Biochemist: How does the starting design, a 69-residue minibinder, sit on its target, adenosylcobinamide kinase from Pseudobutyrivibrio?

Target: MVLVVGGSYQGKTDYASENFSNANCLNHLHLFIKERLEAGKIQQEILEEIRAIVTDGDWVIISDEIGNGVVPQQEFDRQWREVTGRILISLAKEATEVYKVVCGIAVKVK

Starting design: SKLSIARRMQAEIASKGPAAVKIAAAYIKNEPEVRAFYEKETGKPFSDSSSKAEIYEAAEKFAREVLSQ

The two are predicted to dock like this:
């Protein structure tokens, strides 16, 4: 699979749709992770759910990097930030290519 | 929550892509309330061989019913 990451509103979706148009797209992974944490799932369970989704064919996963900026005050938001970061590290190891998008410009980091 | 699941399903179903079916299957597999809805609507137990069309249709109905109250 291909992983596309970056801050909010950096052009990740447009970059992915223009450059990986034939791949299946799992967008807003950070929000999927948030919902799974709200449902009481732990990091490893969520990672396994993601792996099961991105089977059969070529996939692009798009996620915000939510570890940038001001540290959240609520315990849940700190957990979400941490779990998202750890899941993205695991997915980056599995990915064939990793892109970071900043201001509409993609940098291939893997 | 049942509401946040319904919102995600609605967003994915609007795309009509393979992500919608895969995400719906994950919720049906891993959330007892969503699985019960699927089994009631289809009359079949959920399994790894469940029909993509039935998964998609059950997810659409679940989202519609939850969001409409």
């Amino acid at each position: 699979m291909v992983l596309v990451v970056g801050g909010s509103y950096q052009g990740k979706t447009d970059y992915a749709s223009e450059n990986f148009s034939n791949a299946n797209c799992l967008n807003h992974l950070h929000l999927f992770i948030k919902e799974r944490l709200e449902a009481g799932k732990i990091q490893q369970e969520i990672l396994e759910e993601i792996r099961a989704i991105v089977t059969d064919g070529d996939w692009v996963i798009i996620s915000d990097e939510i570890g940038n900026g001001v540290v959240p005050q609520q315990e849940f938001d700190r957990q979400w930030r941490e779990v998202t970061g750890r899941i993205l590290i695991s997915l980056a190891k599995e990915a064939t290519e990793v892109y970071k998008v900043v201001c509409g410009i993609a940098v291939k980091v893997k | 929550s049942k509401l946040s699941i319904a919102r995600r399903m609605q967003a994915e179903i609007a795309s009509k892509g393979p992500a919608a079916v895969k995400i719906a299957a994950a919720y049906i597999k891993n959330e007892p309330e969503v699985r019960a809805f699927y089994e009631k609507e289809t009359g079949k137990p959920f399994s790894d061989s469940s029909s993509k069309a039935e998964i998609y249709e059950a997810a659409e109905k679940f989202a519609r019913e939850v969001l409409s109250q």

Structural biologist: Mainly through its second helix, which lies against the target's hydrophobic Leu26, Ile53 and Trp59. Binder Lys22 and Glu31 form salt bridges, and Arg8 reaches from the first helix to the target's backbone. All structures and outcomes here are computed, with no experimental confirmation.

Biochemist: With that as the template, is isoleucine 23 to alanine plus alanine 26 to arginine favourable for binding?

Structural biologist: No, it is predicted to be very unfavourable, with no reliable pose. In the template, both second-helix residues touch target Ile53, and Ile23 also meets target Leu26. Shrinking one while making the other bulky and charged probably spoils that hydrophobic fit.

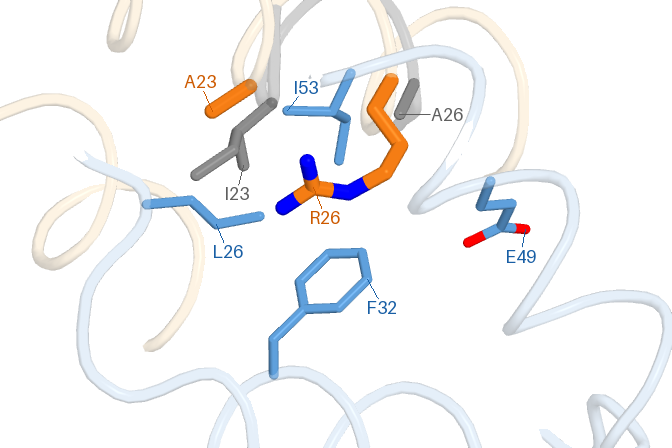
Isoleucine 23 to alanine and alanine 26 to arginine on the template's pose, with old side chains gray, new ones orange, and target residues, including Leu26 and Ile53, blue. Only one of the repeated predictions is pictured each time, with dashes for its possible hydrogen bonds; the discussion ignores those that don't recur across predictions.

Biochemist: Good or bad: proline 18 to arginine with alanine 20 to serine?

Structural biologist: Very bad for predicted binding, and the binder's placement becomes uncertain. Pro18 rests against target Asn24, while Ala20 has no steady partner, so the contacts explain little.

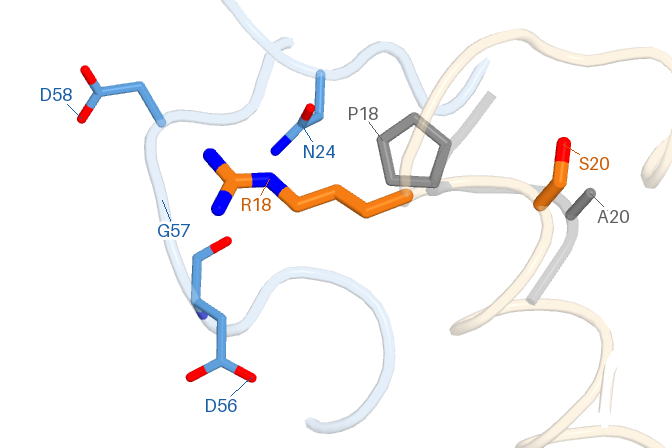
Proline 18 to arginine and alanine 20 to serine, overlaid near target Asn24 and Asp56.

Biochemist: How does arginine 8 to tyrosine with proline 18 to asparagine stack up against the template?

Structural biologist: Ahead in the predictions, so it becomes the template. Tyr8 keeps arginine's hydrogen bond to the backbone of target Asn27, drops that to His28, and packs against the target's Leu31 and Phe32, natural partners for a ring. Asn18 adds a hydrogen bond to target Asn24. Elsewhere, binder Ser4 and Glu12 gain hydrogen bonds to target Glu35 and His28, respectively, while Ile23 leaves target Ile53. Either edit could be responsible.

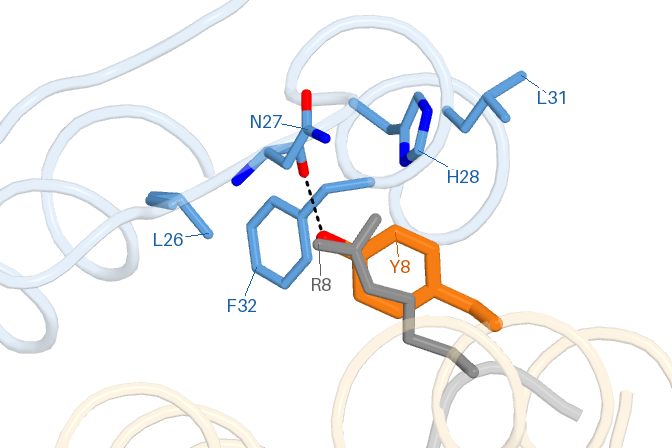
Arginine 8 to tyrosine beside target Asn27, His28, Leu31 and Phe32.

Biochemist: How would you classify tyrosine 27 to lysine with glutamate 31 to aspartate?

Structural biologist: Strongly affinity-reducing, as modelled, without a trustworthy pose. Binder Tyr27, on the second helix, lies against target Phe32, Glu35 and Arg36 and hydrogen-bonds to Glu35. Glu31, in the following loop, pairs with that arginine. Lysine lacks the ring, and aspartate may not reach.

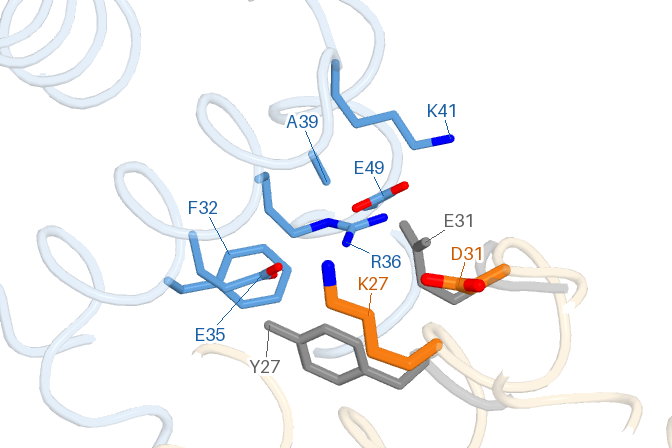
Tyrosine 27 to lysine and glutamate 31 to aspartate, overlaid near target Phe32, Glu35 and Arg36.

Biochemist: Does tyrosine 27 to methionine with glutamate 31 to tyrosine favour binding or disfavour it?

Structural biologist: It heavily disfavours predicted binding, and no clear arrangement emerges. Methionine cannot replace the hydroxyl's bond to target Glu35, and tyrosine offers no negative charge to target Arg36. Either loss may matter.

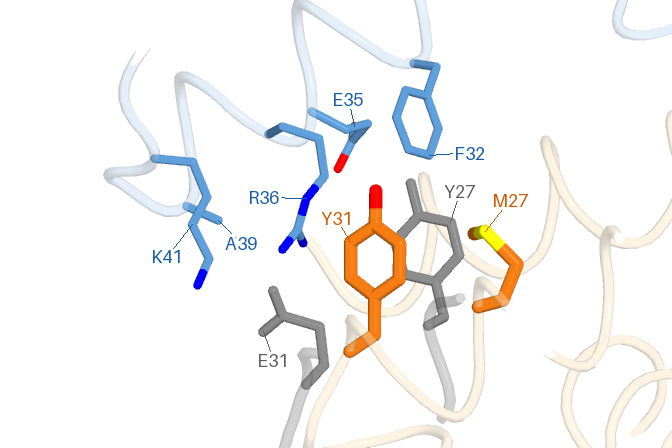
Tyrosine 27 to methionine and glutamate 31 to tyrosine near target Glu35 and Arg36.

Biochemist: Is asparagine 18 to histidine with tyrosine 27 to glutamate a favourable change?

Structural biologist: No, the prediction is far worse, and the pose is unresolved. Glutamate would put a negative charge beside target Glu35, while histidine may disturb the hydrogen bond to target Asn24.

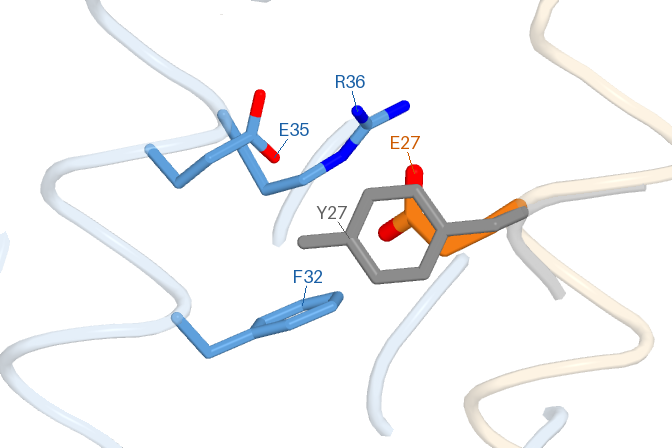
Tyrosine 27 to glutamate, overlaid near target Phe32, Glu35 and Arg36.

Biochemist: Good or bad: isoleucine 5 to glutamine with lysine 22 to arginine?

Structural biologist: Bad for predicted binding. Position 5, on the first helix, still touches target Glu35, though binder Ser4 loses its hydrogen bond there. Arg22 bonds to the backbone of target Ile53 and Thr55 but gives up lysine's salt bridge with target Asp56. Keeping a charge need not preserve its pairing.

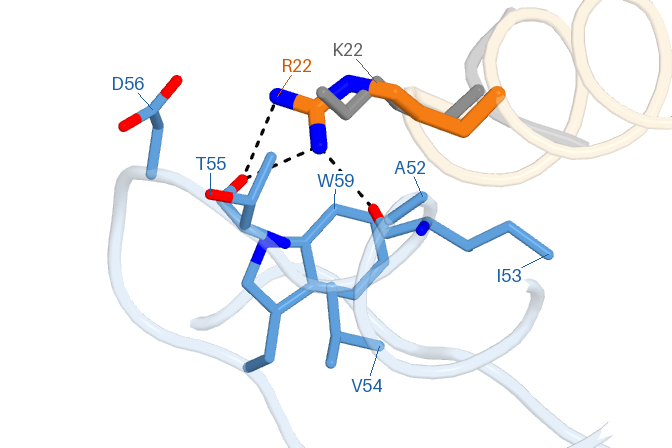
Lysine 22 to arginine among target Ile53, Thr55, Asp56 and Trp59.

Biochemist: How does serine 4 to glutamine with tyrosine 8 to valine compare with the template?

Structural biologist: Far behind it, as computed. Gln4 lies against target Glu35 and Glu38 without serine's hydrogen bond. Val8 still meets target Leu31 and Phe32 but loses the bond to the Asn27 backbone, which binder Glu12 picks up as it leaves target His28. Packing alone seems insufficient at these positions.

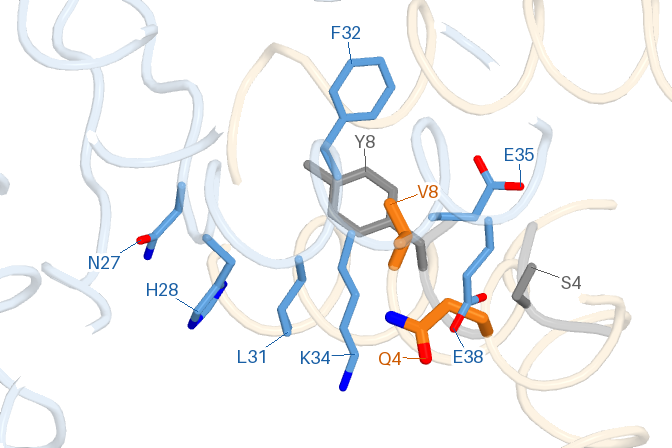
Serine 4 to glutamine and tyrosine 8 to valine near target Leu31, Phe32, Glu35 and Glu38.

Biochemist: How would you classify tyrosine 8 to tryptophan with alanine 19 to valine?

Structural biologist: Sharply affinity-reducing in the prediction, with no dependable placement. Tryptophan is larger and lacks tyrosine's hydroxyl. Ala19 sits against target Trp59, where branched valine may crowd the interface or strain the second helix.

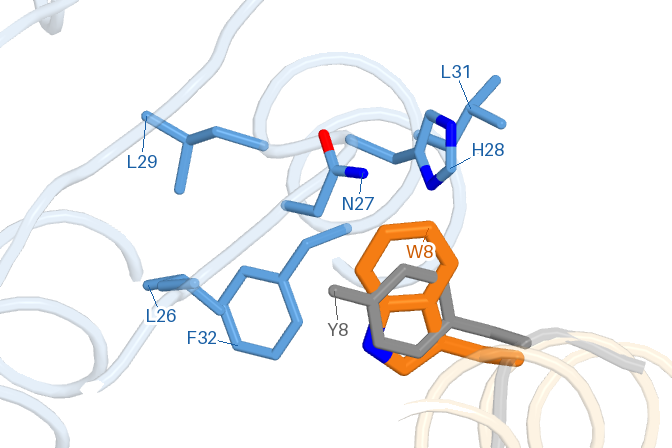
Tyrosine 8 to tryptophan, overlaid near target Asn27, Leu31 and Phe32.

Biochemist: Does isoleucine 23 to valine with glutamate 31 to asparagine favour binding?

Structural biologist: It is expected to disfavour it greatly, and the pose is uncertain. Valine may fall short of target Leu26, and neutral asparagine cannot form the salt bridge with target Arg36.

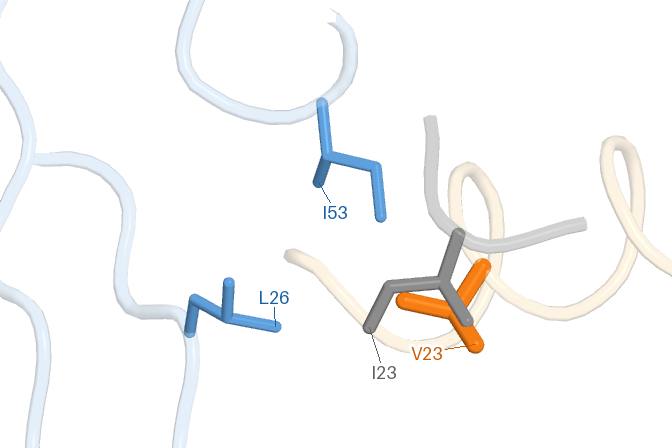
Isoleucine 23 to valine near target Leu26 and Ile53.

Biochemist: Is serine 4 to asparagine with tyrosine 27 to aspartate favourable?

Structural biologist: No, highly unfavourable as modelled, with no convincing complex. Both original residues hydrogen-bond to target Glu35. Aspartate removes the ring and may repel that glutamate.

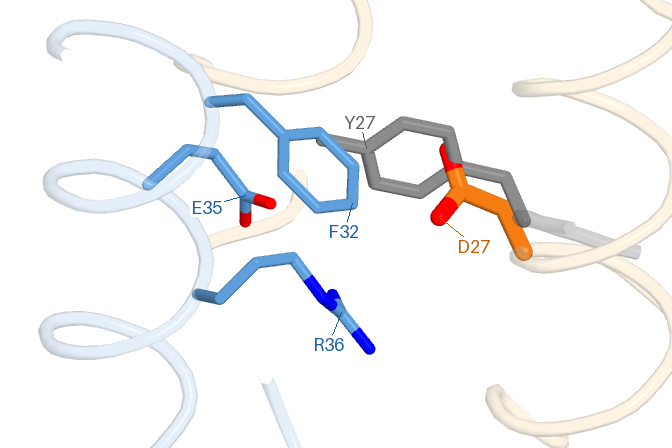
Tyrosine 27 to aspartate, overlaid near target Phe32, Glu35 and Arg36.

Biochemist: Good or bad: alanine 19 to methionine with tyrosine 27 to phenylalanine?

Structural biologist: Very bad, the prediction says, and it cannot place the binder reliably. Phenylalanine keeps the ring but lacks the hydroxyl for target Glu35. Methionine's bulk against target Trp59 could equally be the cause.

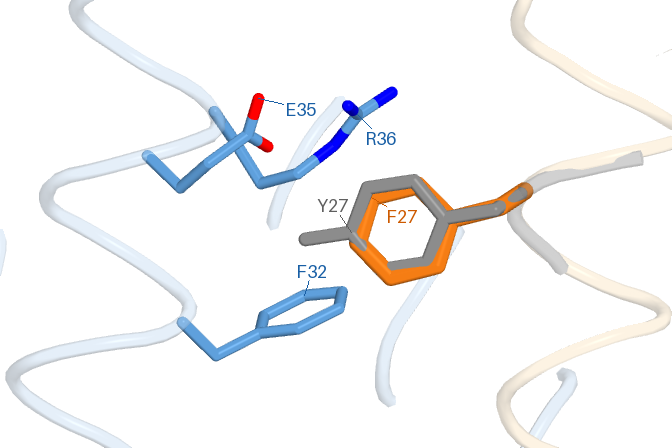
Tyrosine 27 to phenylalanine beside target Phe32, Glu35 and Arg36.

Biochemist: How does alanine 19 to methionine with asparagine 30 to histidine stack up?

Structural biologist: Far behind the template in predicted binding, again without a settled pose. Binder Tyr27 is intact here, which casts suspicion on methionine, although histidine may upset Asn30's contact with target Glu49.

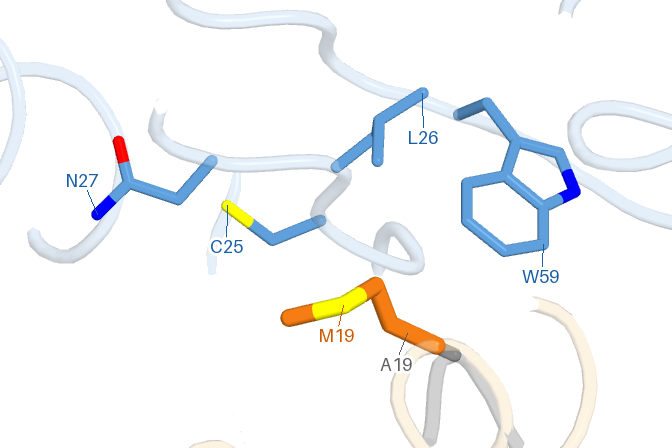
Alanine 19 to methionine near target Leu26 and Trp59.

Biochemist: How would you classify glutamate 12 to histidine with asparagine 18 to tyrosine?

Structural biologist: Affinity-enhancing, as predicted, and this design becomes the template. His12, on the first helix, bonds to the backbone of target Asn27, whereas glutamate engaged target His28. Tyr18 still touches target Asn24, shifts its hydrogen bond to target Asp56 and adds packing against Trp59. A long aromatic side chain with a polar tip seems to suit that mixed surface, though neither edit is tested alone.

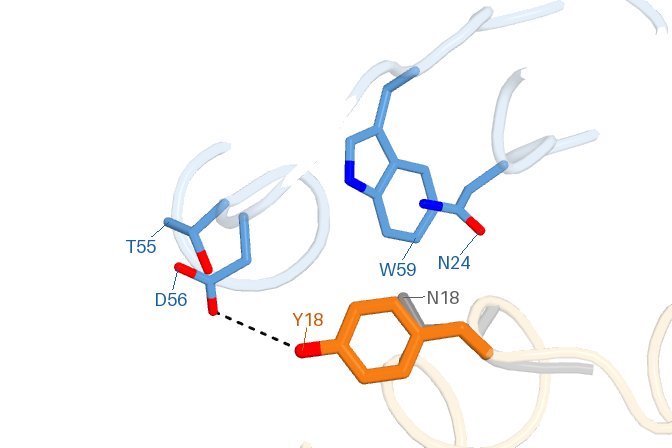
Asparagine 18 to tyrosine beside target Asn24, Asp56 and Trp59.

Biochemist: Does serine 1 to arginine with alanine 19 to leucine favour binding or disfavour it?

Structural biologist: It strongly disfavours computed binding. Ser1 only grazes target Glu35, whereas Arg1 bonds to the backbone of target Ala39. Leu19 reaches target Leu26 as well as Trp59. However, binder Ser4 and Ile5 leave target Glu35, and Tyr8 loses its backbone partner, suggesting that the new contacts displace the first helix.

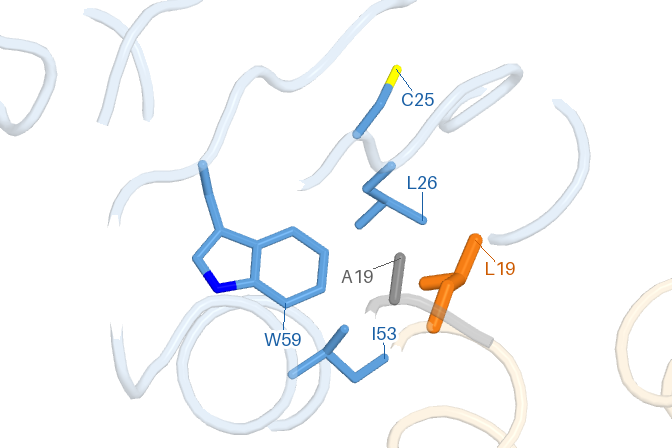
Alanine 19 to leucine near target Leu26, Ile53 and Trp59.

Biochemist: Is histidine 12 to phenylalanine with alanine 19 to methionine favourable?

Structural biologist: No, it is predicted to be much worse, with the pose in doubt. Phenylalanine's side chain cannot hydrogen-bond to target Asn27, and methionine again may be too large beside target Trp59.

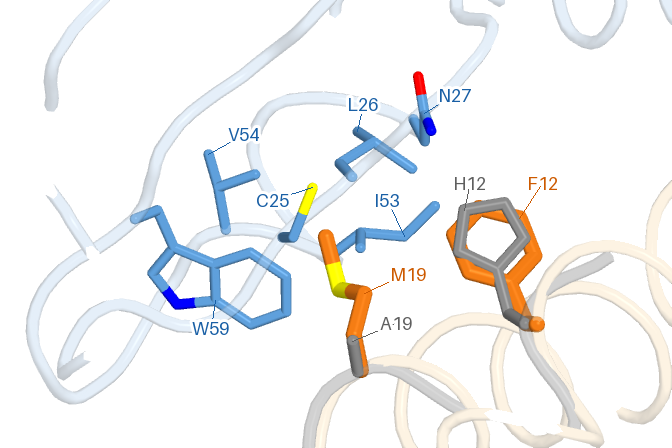
Histidine 12 to phenylalanine and alanine 19 to methionine, overlaid near target Asn27 and Trp59.

Biochemist: Good or bad: tyrosine 8 to glutamate with alanine 26 to valine?

Structural biologist: Bad for modelled binding. Glu8 gives up tyrosine's contacts and sits near the like charge of target Glu35, while binder His12 loses target Asn27. Val26 keeps target Ile53 and adds Glu49, and binder Asn30 and Glu31 engage target Lys41, apparently without making up the loss.

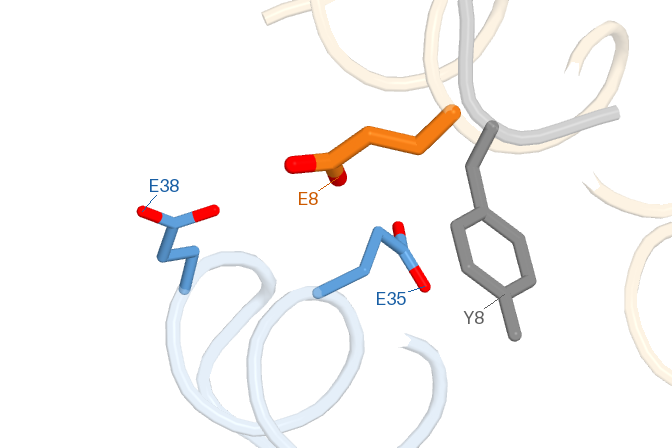
Tyrosine 8 to glutamate near target Glu35 and Glu38, with the template laid onto the new pose.

Biochemist: Which design is best overall?

Structural biologist: The one carrying arginine 8 to tyrosine, glutamate 12 to histidine and proline 18 to tyrosine, by way of asparagine. Its predicted binding is far better than the starting design's, and its interface is modelled with confidence.

Final design: SKLSIARYMQAHIASKGYAAVKIAAAYIKNEPEVRAFYEKETGKPFSDSSSKAEIYEAAEKFAREVLSQ

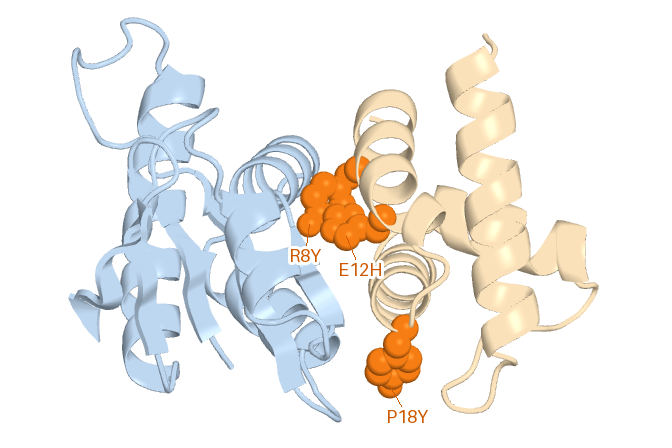
The final complex, with the target pale blue, the binder pale orange and side chains that differ from the start as orange spheres.

Biochemist: What does this target want from a binder?

Structural biologist: Since the edits come in pairs, each position's preference is an inference. The predictions favour rings that both pack and hydrogen-bond: Tyr8 against target Leu31, Phe32 and the Asn27 backbone, His12 at that same backbone, Tyr18 at target Trp59 and Asp56, and Tyr27 across target Phe32, Glu35 and Arg36.

They also favour keeping small Ala19 and Ala26 against target Trp59 and Ile53, hydrophobic Ile23 against target Leu26, and the salt bridges from Lys22 to target Asp56 and from Glu31 to target Arg36. They argue against enlarging binder position 19, shortening 23, replacing Tyr27 or Glu31, and placing acidic side chains at 8 or 27, beside the target's Glu35.